# Fitting a nanobody to a Streptomyces thioredoxin-like protein

The surface this nanobody covers is a patchwork of helices and loops on a thioredoxin-like fold domain-containing protein from Streptomyces. It offers a pair of arginines, a phenylalanine followed by prolines, a helical patch of threonine, methionine and valine, and loops with accessible backbone and acidic side chains.

Target sequence: MTPANTTGDEGTTLYYGDLSAPHVLQVFLEMRDRASARMAKALLDTIQKGADDGKYAVKFHFAGTMDDTVGGNGDQKALGALAAASDEGQKQFIAYLGALFDHQPFPPAEDKFSQGSVLLSVAGDVDGLRSDGFDRKISDDTYLTWAGESISTFETFGLPGTPAVWFDQENIPVTTVEGEVDTDPQKFLAAIRTS

Starting nanobody: EVQLVESGGGLVQAGGSLRLFCAASGFSLRYYDMAWLRQAPGKRREWVALIDQDGKGYYADSVKDRFTISRDNAKNTVSLQMNSLKPEDTAIYFCARLSDGVRPLWGQGTQVTVSS

Predicted complex (target, then binder):
């Protein structure tokens, strides 16, 4: 079963905005990754505004490496919940993405995103997201298999890590040489204007 | 080449202690969260302990108060002090690099066997 607002050959890529936009921004994240949460807190609103202005569409790609490393399935479960939010709308999807990162469990080794009750509690922060239909998709793991396929698609990119951003296939640095997330939205905007 | 090499495993009687070491090469540990995981025969891999970049340790409930994770950024090593060992602690122990969402880097593992 494929969620709404997906692209790619097997429908494994969630997107935001209009795919007819002149540019494509590809954003690579992991829901259980602390660095991904830092980038989202700093840049997700800026990324959304560019898409809302019609400058690009955003393709979101999600890794599952923490599920493999420390066990559990919180990466996969959270991605399945994002798929359910995408069925409600792109605005609901991106708001839920931000809300999930704002409530990312700490330490990363704890697997609270594997709990449907946690996913539903965070969804309560997003206006209009909770419904009998949405809640059932979380409780029934409607998109869990799809999320596994989406994580497998992520692996085909061969990235050195998350977070990462490509603008029209060109890497836009979002981490310093030390490995810390670069949180400056104006530096980000400058980078995507000149490429 | 980026590597992690675990050492310090062995056979120990229940109630005993072991200290595991993880040596990193090809990158600096200081920029990463590091973890110990373990896998017993026929069981799924489970996390044991994590140490963040600031040196704070976090532990699975099954090992809390018995195990201590530490890091030495100058020597580029992580260690796991294991006290009050139980037969259920028998496993291959792996050191892992976590903190940037990269596919996990781990070593070959070191066997810990706890006899009753």
């Amino acid at each position: 079963m494929t969620p709404a607002n997906t692209t790619g050959d097997e429908g494994t890529t969630l997107y935001y905005g209009d795919l007819s936009a002149p540019h494509v921004l590809q954003v690579f994240l992991e829901m259980r990754d602390r660095a991904s949460a830092r980038m989202a807190k700093a840049l997700l609103d800026t990324i959304q505004k560019g898409a809302d202005d019609g400058k690009y569409a955003v393709k979101f790609h999600f890794a599952g490496t923490m599920d493999d490393t420390v066990g559990g399935n919180g990466d996969q479960k959270a991605l399945g919940a994002l798929a359910a939010a995408s069925d409600e709308g792109q605005k609901q999807f991106i708001a839920y993405l931000g809300a999930l990162f704002d409530h990312q469990p700490f330490p990363p080794a704890e697997d609270k995103f594997s709990q449907g009750s946690v996913l539903l509690s965070v969804a309560g922060d997003v206006d209009g997201l909770r419904s009998d239909g949405f809640d059932r998709k979380i409780s029934d793991d409607t998109y869990l298999t799809w999320a596994g396929e989406s994580i497998s698609t992520f692996e085909t990119f061969g990235l050195p890590g998350t977070p990462a951003v490509w603008f029209d296939q060109e890497n836009i640095p979002v981490t310093t040489v030390e490995g810390e997330v670069d949180t400056d939205p104006q530096k980000f905007l400058a980078a995507i204007r000149t490429s | 080449e980026v590597q992690l090499v675990e050492s310090g495993g062995g056979l120990v009687q229940a109630g005993g202690s072991l200290r595991l070491f993880c040596a990193a090469s090809g990158f600096s540990l200081r920029y990463y969260d590091m973890a110990w995981l373990r896998q017993a025969p026929g069981k799924r891999r489970e996390w044991v302990a994590l140490i963040d970049q600031d040196g704070k340790g976090y532990y699975a409930d099954s090992v809390k108060d018995r195990f201590t994770i530490s890091r030495d950024n100058a020597k580029n090593t992580v260690s796991l002090q294991m006290n009050s060992l139980k037969p259920e602690d028998t496993a291959i122990y792996f050191c892992a690099r976590l903190s940037d969402g990269v596919r996990p880097l781990w070593g070959q593992g070191t066997q810990v066997t706890v006899s009753s």

All structures here are computed, and every verdict on binding is a prediction from the modelled interface, not a measurement. Residues are numbered sequentially along each chain, without an antibody numbering scheme.

At the start, the nanobody's CDR1 loop meets the target's Arg34 and Glu178, and CDR2 rests on Phe106 and Pro107. CDR3 runs between the target's Thr65 to Val70 patch and its Pro160 to Thr162 loop. Each mutant is built from, and compared with, the best design so far, called the working design.

## L98Q

Leu98, in the binder's CDR3, sits against the target's Val70. The L98Q mutant should bind less avidly than the working design.

No reliable pose emerges for it. A likely explanation is that a polar amide makes a poorer partner for valine than leucine does. Leu98 stays.

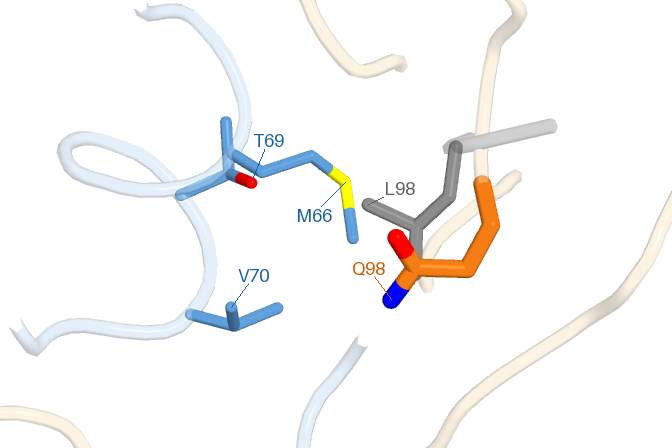
L98Q beside target Met66, Thr69 and Val70, with the old side chain in gray, the new one in orange and target residues in blue. In every panel, a dashed line is a polar contact in that particular model; only those that persist from model to model count as bonds in the text.

## G101V

The backbone of the binder's Gly101 hydrogen-bonds to target Thr65. When G101V is introduced, the complex is predicted to be weaker.

The valine's contacts are uncertain. Glycine allows backbone shapes that a branched residue resists, and with its present neighbours the loop may need that freedom. The swap is dropped.

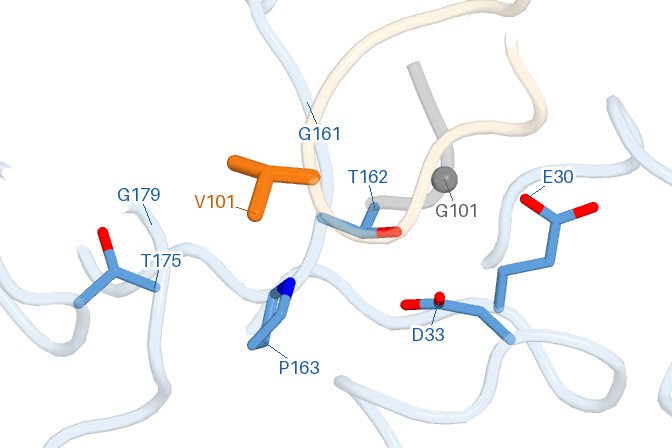
G101V laid onto the working design's pose, near target Gly161, Thr162 and Thr175.

## V102A

The binder's Val102 lies against target Pro160 and Gly161. For the V102A variant, the predicted strength of binding stays about the same.

Alanine only grazes Thr65 and the target stretch from Leu159 to Thr162, suggesting that valine's packing adds little. With nothing gained, the working design keeps Val102.

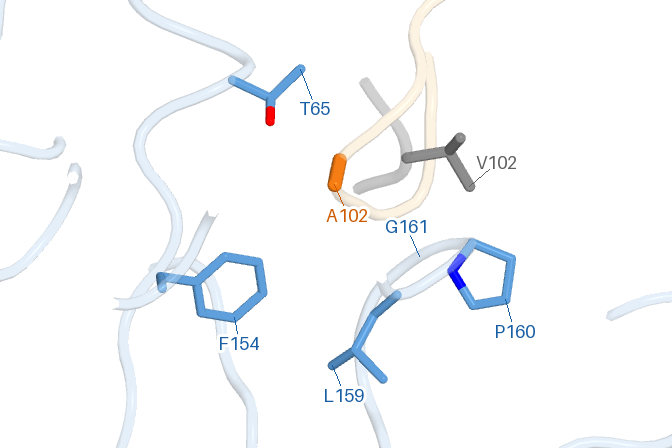
V102A among target Thr65, Leu159, Pro160 and Gly161.

## G101Q

This swap puts glutamine at the binder's Gly101, the backbone partner of target Thr65. For this binder, G101Q is expected to hinder binding.

The mutant cannot be placed with confidence. Glutamine differs from valine in shape and polarity, so the shared problem may be adding a side chain to the loop as it stands. Glycine remains.

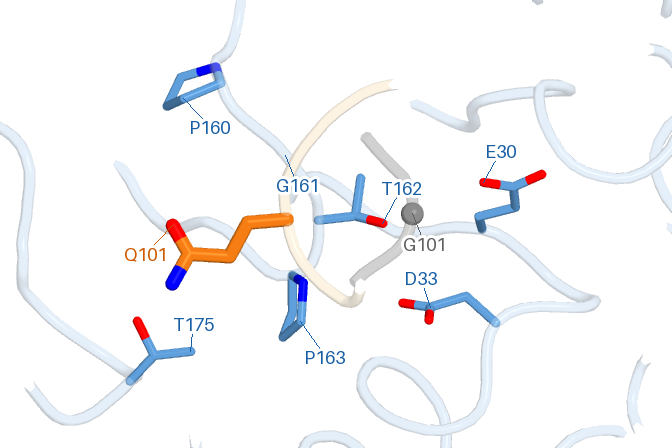
G101Q overlaid on the working design's pose, with target Glu30, Asp33 and Thr162.

## G101V + V102G

Here the binder's glycine and valine trade places, altering the residues that meet target Thr65, Pro160 and Gly161. The G101V + V102G mutant should hold the target less tightly than the working design.

Its pose is unresolved. A glycine at 102 apparently does not compensate for valine at 101, and neither swap is kept.

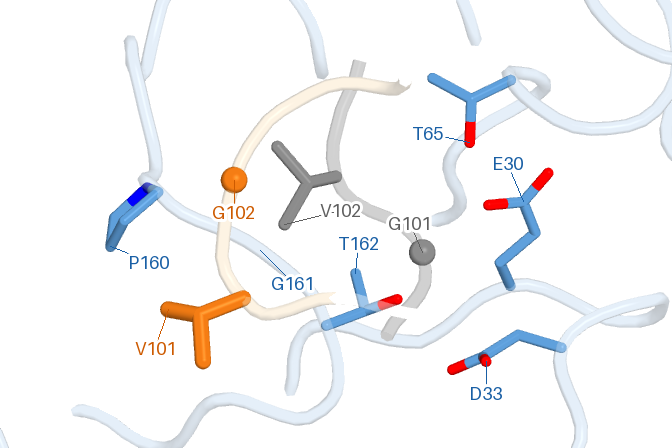
G101V + V102G laid onto the working design's pose, near target Thr65, Pro160 and Gly161.

## D52Y + Y58N

In the binder's CDR2, Asp52 brushes target Arg34 and Phe106, while Tyr58 rests on Phe106 and Pro107. With D52Y + Y58N introduced, the modelled complex is far weaker.

There is no dependable pose to inspect. Asparagine cannot supply tyrosine's broad ring, and a tyrosine at 52 may crowd its surroundings, but the two effects cannot be separated. Both swaps are discarded.

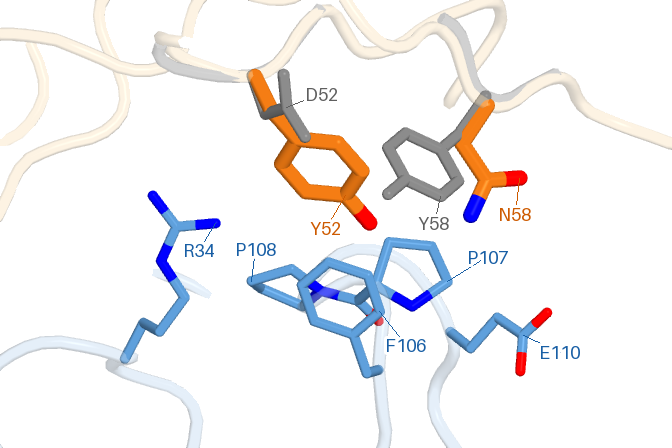
D52Y + Y58N overlaid on the working design's pose, beside target Arg34, Phe106 and Pro107.

## Y58M

Now the binder's Tyr58 changes alone, replacing the ring on target Phe106 and Pro107 with a flexible hydrophobic chain. For the Y58M variant, the computed strength of binding shrinks.

Methionine's placement is uncertain, but the result suggests that greasiness is not enough. Flat aromatic faces generally pair well with phenylalanine and proline. Tyr58 stays.

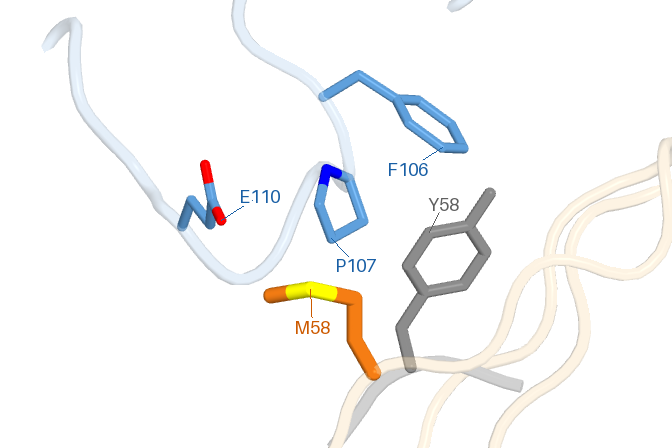
Y58M next to target Phe106, Pro107 and Glu110.

## Q53E + G101S

The binder's Gln53 makes glancing contact with target Arg34, and Gly101 bonds to target Thr65. Together, Q53E + G101S are predicted to hinder binding.

Glutamate near an arginine sounds attractive, but no trustworthy pose shows a salt bridge. Losing Gly101 could explain the decline, as in earlier mutants, though Q53E may contribute. Neither carries forward.

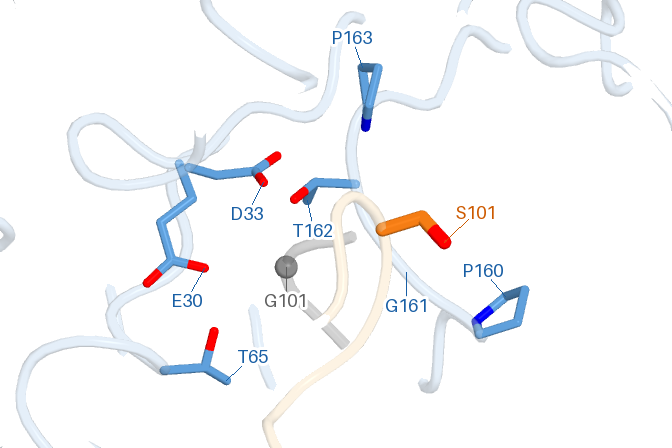
G101S laid onto the working design's pose, near target Thr65, Gly161 and Thr162.

## Y58W

Tryptophan replaces the binder's Tyr58, which leans on target Phe106 and Pro107. The Y58W mutant should bind about as well as the working design does.

The larger ring covers the same two residues. Set beside the methionine result, this supports a preference for an aromatic face, with no special need for tyrosine's hydroxyl. The working design is unchanged.

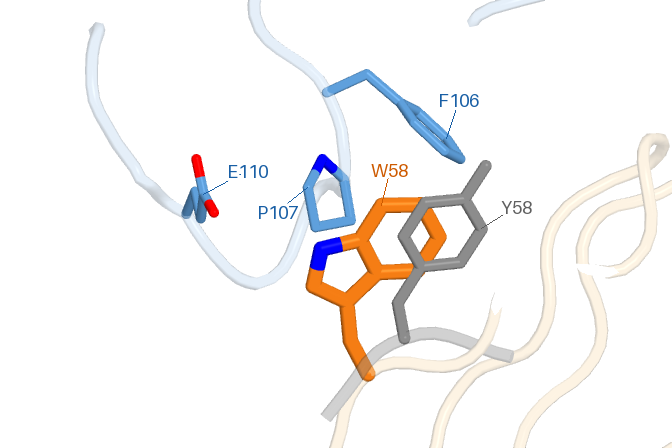
Y58W beside target Phe106, Pro107 and Glu110.

## Y31H + P104H

The binder's Tyr31 lies against target Glu178, and its Pro104 against Thr65 and Thr69. When Y31H + P104H is introduced, the predicted complex is about as tight as before.

His31 contacts Glu178 and Glu180, hydrogen-bonding to the backbone of the former and also to the latter. His104 finds no steady partner, and the binder's Val102 loses its packing against target Gly161. Gains in CDR1 may offset losses in CDR3. The pair is not adopted.

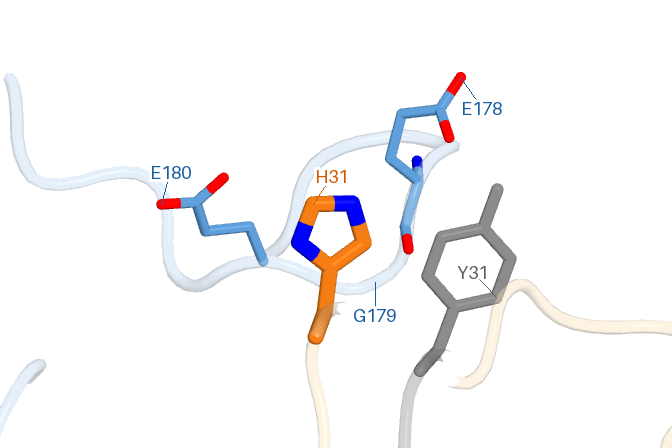
Y31H with target Glu178, Gly179 and Glu180.

## Y58R + L98E

These swaps put charges at the binder's Tyr58, on target Phe106 and Pro107, and Leu98, on target Val70. For the Y58R + L98E variant, predicted binding strength falls sharply.

No convincing pose is found. Both charges would face nonpolar surfaces that probably cannot repay the cost of shedding water, although each swap's share is unknown. Both are dropped.

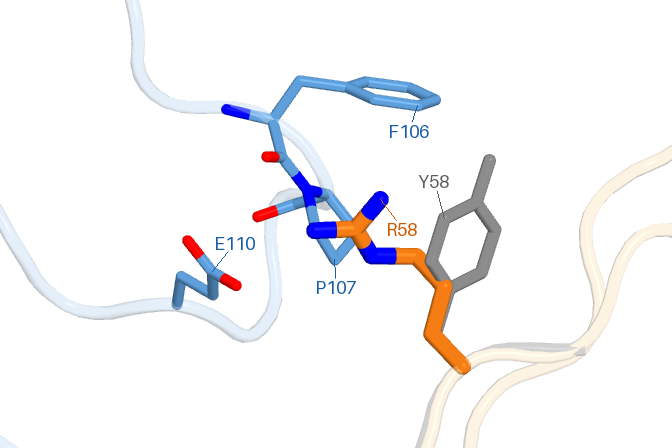
Y58R overlaid on the working design's pose, by target Phe106, Pro107 and Glu110.

## S99P

Ser99, in the binder's CDR3, only skims target Asp33 and Ala35. For this binder, S99P is predicted to help binding greatly.

Pro99 settles against target Met66, and contacts shift along the loop. The binder's Gly101 gains a backbone-to-backbone hydrogen bond with target Thr162. Its Arg103 forms another with target Pro160 and also packs there, while Val102 loses its snug contact with Pro160 and Gly161.

Proline restricts the backbone, so it plausibly holds CDR3 in a shape suited to pairing with the target's loop, besides adding nonpolar contact. S99P joins the working design.

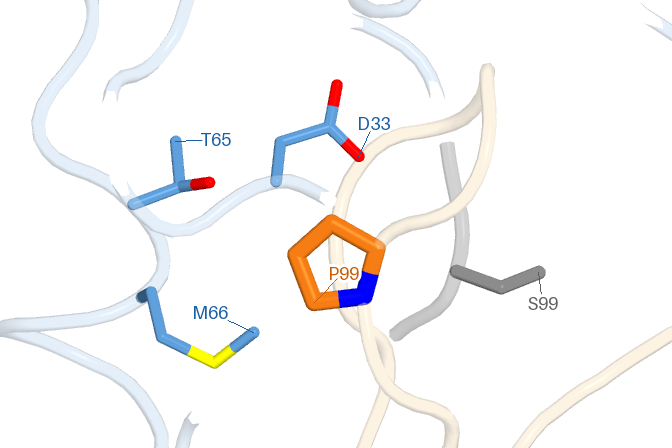
S99P near target Asp33, Thr65 and Met66.

## D100W + G101S

The binder's Asp100 now forms a salt bridge with target Arg38 and a hydrogen bond to the backbone of Ala35, while sitting near the like charge of target Asp33. Gly101 pairs with the target's Thr162 backbone. The D100W + G101S mutant should bind far less avidly than the working design.

Its contacts cannot be assigned reliably. Adding a bulky ring while removing the adjacent glycine may leave this turn unable to fit. Neither swap is kept.

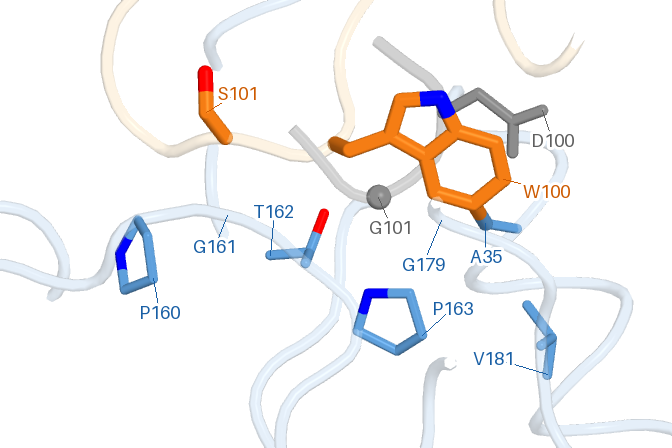
D100W + G101S among target Ala35, Thr162, Gly179 and Val181.

## Y32F + V102F

The binder's Tyr32 has no stable target contact, and Val102 now only brushes the target's Pro160 to Thr162 stretch. When Y32F + V102F is introduced, the complex is predicted to be tighter.

Phe102 reaches a different target loop, lying against Val177, Glu178 and Gly179. Phe32 just grazes Glu178, and the binder's Asp100 loses its bond to target Ala35. The new packing at 102 is a plausible source of the gain, but neither swap is tested alone. Both enter the working design.

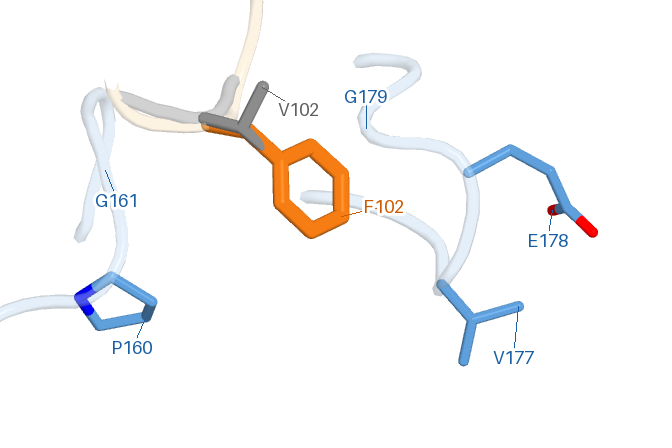
V102F with target Pro160, Gly161, Val177, Glu178 and Gly179.

## D52Y + D100R

At this stage the binder's Asp52 rests on target Phe106, and Asp100 still bridges to Arg38 near target Asp33. For the D52Y + D100R variant, the expected strength of binding drops steeply.

Tyr52 contacts target Arg34 and Phe106, while Arg100 lies against Gly179 and bonds to its backbone. The Arg38 bridge disappears, as does packing of binder Leu37 on target Thr69 and binder Arg103 on target Pro160. Two larger side chains may unsettle the fit, and the added positive charge may sit poorly near the target's arginines. The pair is discarded.

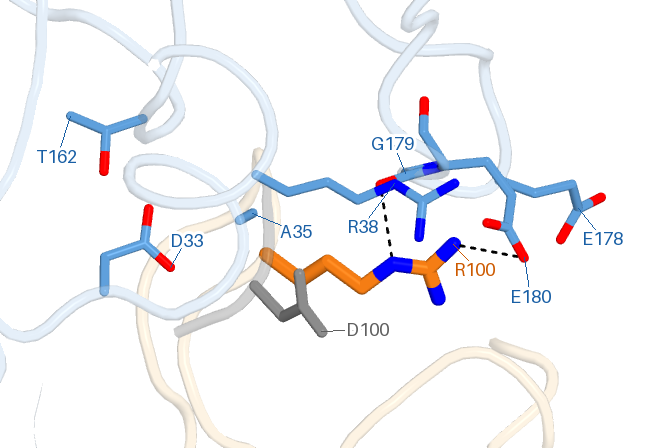
D100R near target Asp33, Arg38 and Gly179.

## D33S + Y58Q

The binder's own Asp33 forms a salt bridge with target Arg34 and touches Phe106, while Tyr58 covers Phe106 and Pro107. For this binder, D33S + Y58Q is predicted to hinder binding severely.

No clear pose results. Removing a charge pair and an aromatic ring probably undermines the same patch twice, though their separate costs are unknown. Both original residues stay.

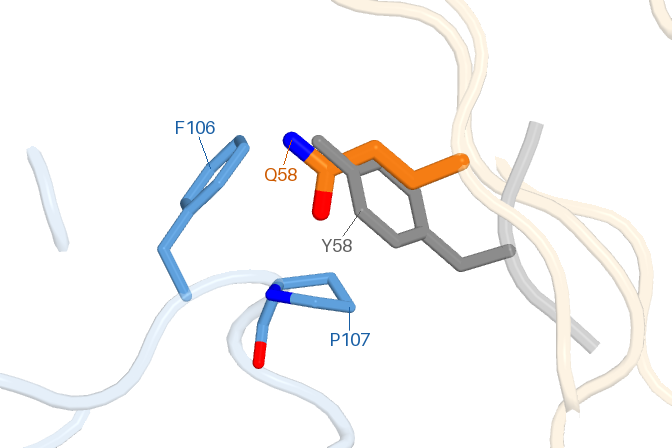
Y58Q beside target Phe106 and Pro107.

## D100G + G101V

The binder's Asp100 lies near both an attractive Arg38 and a repulsive Asp33 on the target, and Gly101 pairs with the target's Thr162 backbone. The D100G + G101V mutant should bind more avidly than the working design.

Gly100 and Val101 both make backbone hydrogen bonds with Thr162, and the valine nestles against target Thr175 and Gly179. The salt bridge is gone, but the binder's Gln53 now hydrogen-bonds to Arg38. Binder Leu50 gains contact with target Phe106, and Pro99 with Thr65. In the framework, Leu37 lets go of target Thr69 and Val70, and Arg45 loses a bond to the backbone of target Asp68.

G101V alone weakens predicted binding in the starting design, so context matters. Glycine at 100 may supply the flexibility that valine needs while removing a charge repulsion, though Pro99 and Phe102 have also changed the loop. Both swaps are kept.

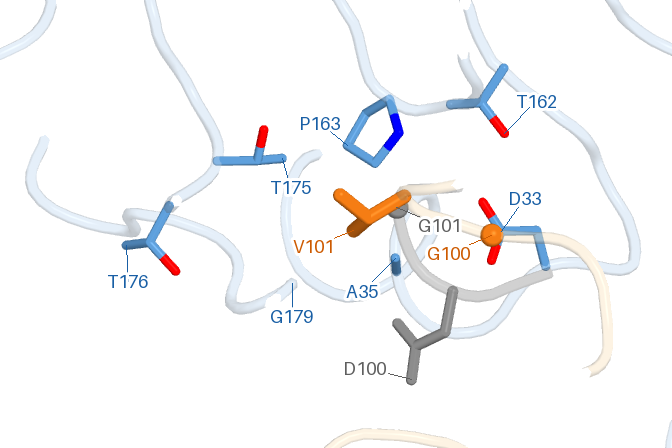
D100G + G101V among target Asp33, Thr162, Thr175 and Gly179.

## Y32F + S99P + D100G + G101V + V102F

The best design overall carries these five swaps. It is predicted to bind far more strongly than the starting nanobody, and its interface is modelled with confidence.

Final nanobody: EVQLVESGGGLVQAGGSLRLFCAASGFSLRYFDMAWLRQAPGKRREWVALIDQDGKGYYADSVKDRFTISRDNAKNTVSLQMNSLKPEDTAIYFCARLPGVFRPLWGQGTQVTVSS

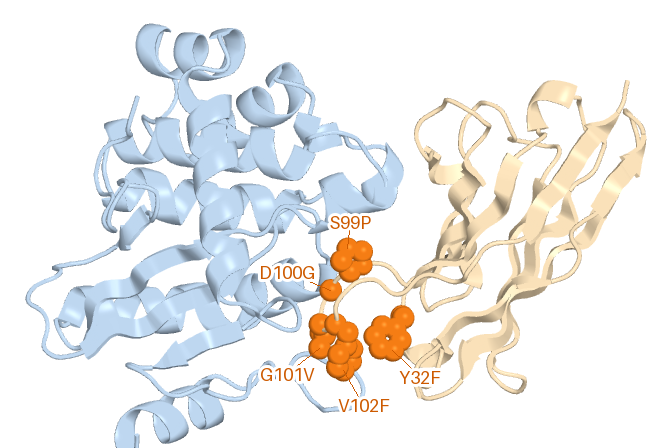
The whole final complex, with the target in pale blue, the binder in pale orange and side chains that differ from the start as orange spheres.

## What this target wants from a binder

The predictions favor a CDR3 shaped to pair backbone with backbone, with binder positions 100 and 101 meeting target Thr162 and Arg103 meeting Pro160. Proline at 99, against target Thr65, Met66 and Thr69, is the only swap that improves predicted binding on its own. Beyond it, the models prefer glycine at 100 together with valine at 101, and phenylalanine at 102 (tested only alongside Phe32), which extend the contact to the target's Thr175 to Gly179 loop.

On the target's Phe106 and Pro107, the predictions favor an aromatic ring at binder position 58, either tyrosine or tryptophan. They also support keeping a nonpolar leucine at 98 and, less directly, the binder's Asp33 opposite target Arg34.

The changes they disfavor are nonaromatic residues at 58, polar or charged residues at 98, and replacing Gly101 without a glycine at 100. Bulky side chains at 52 and 100 also look best avoided, although that evidence comes entirely from paired swaps.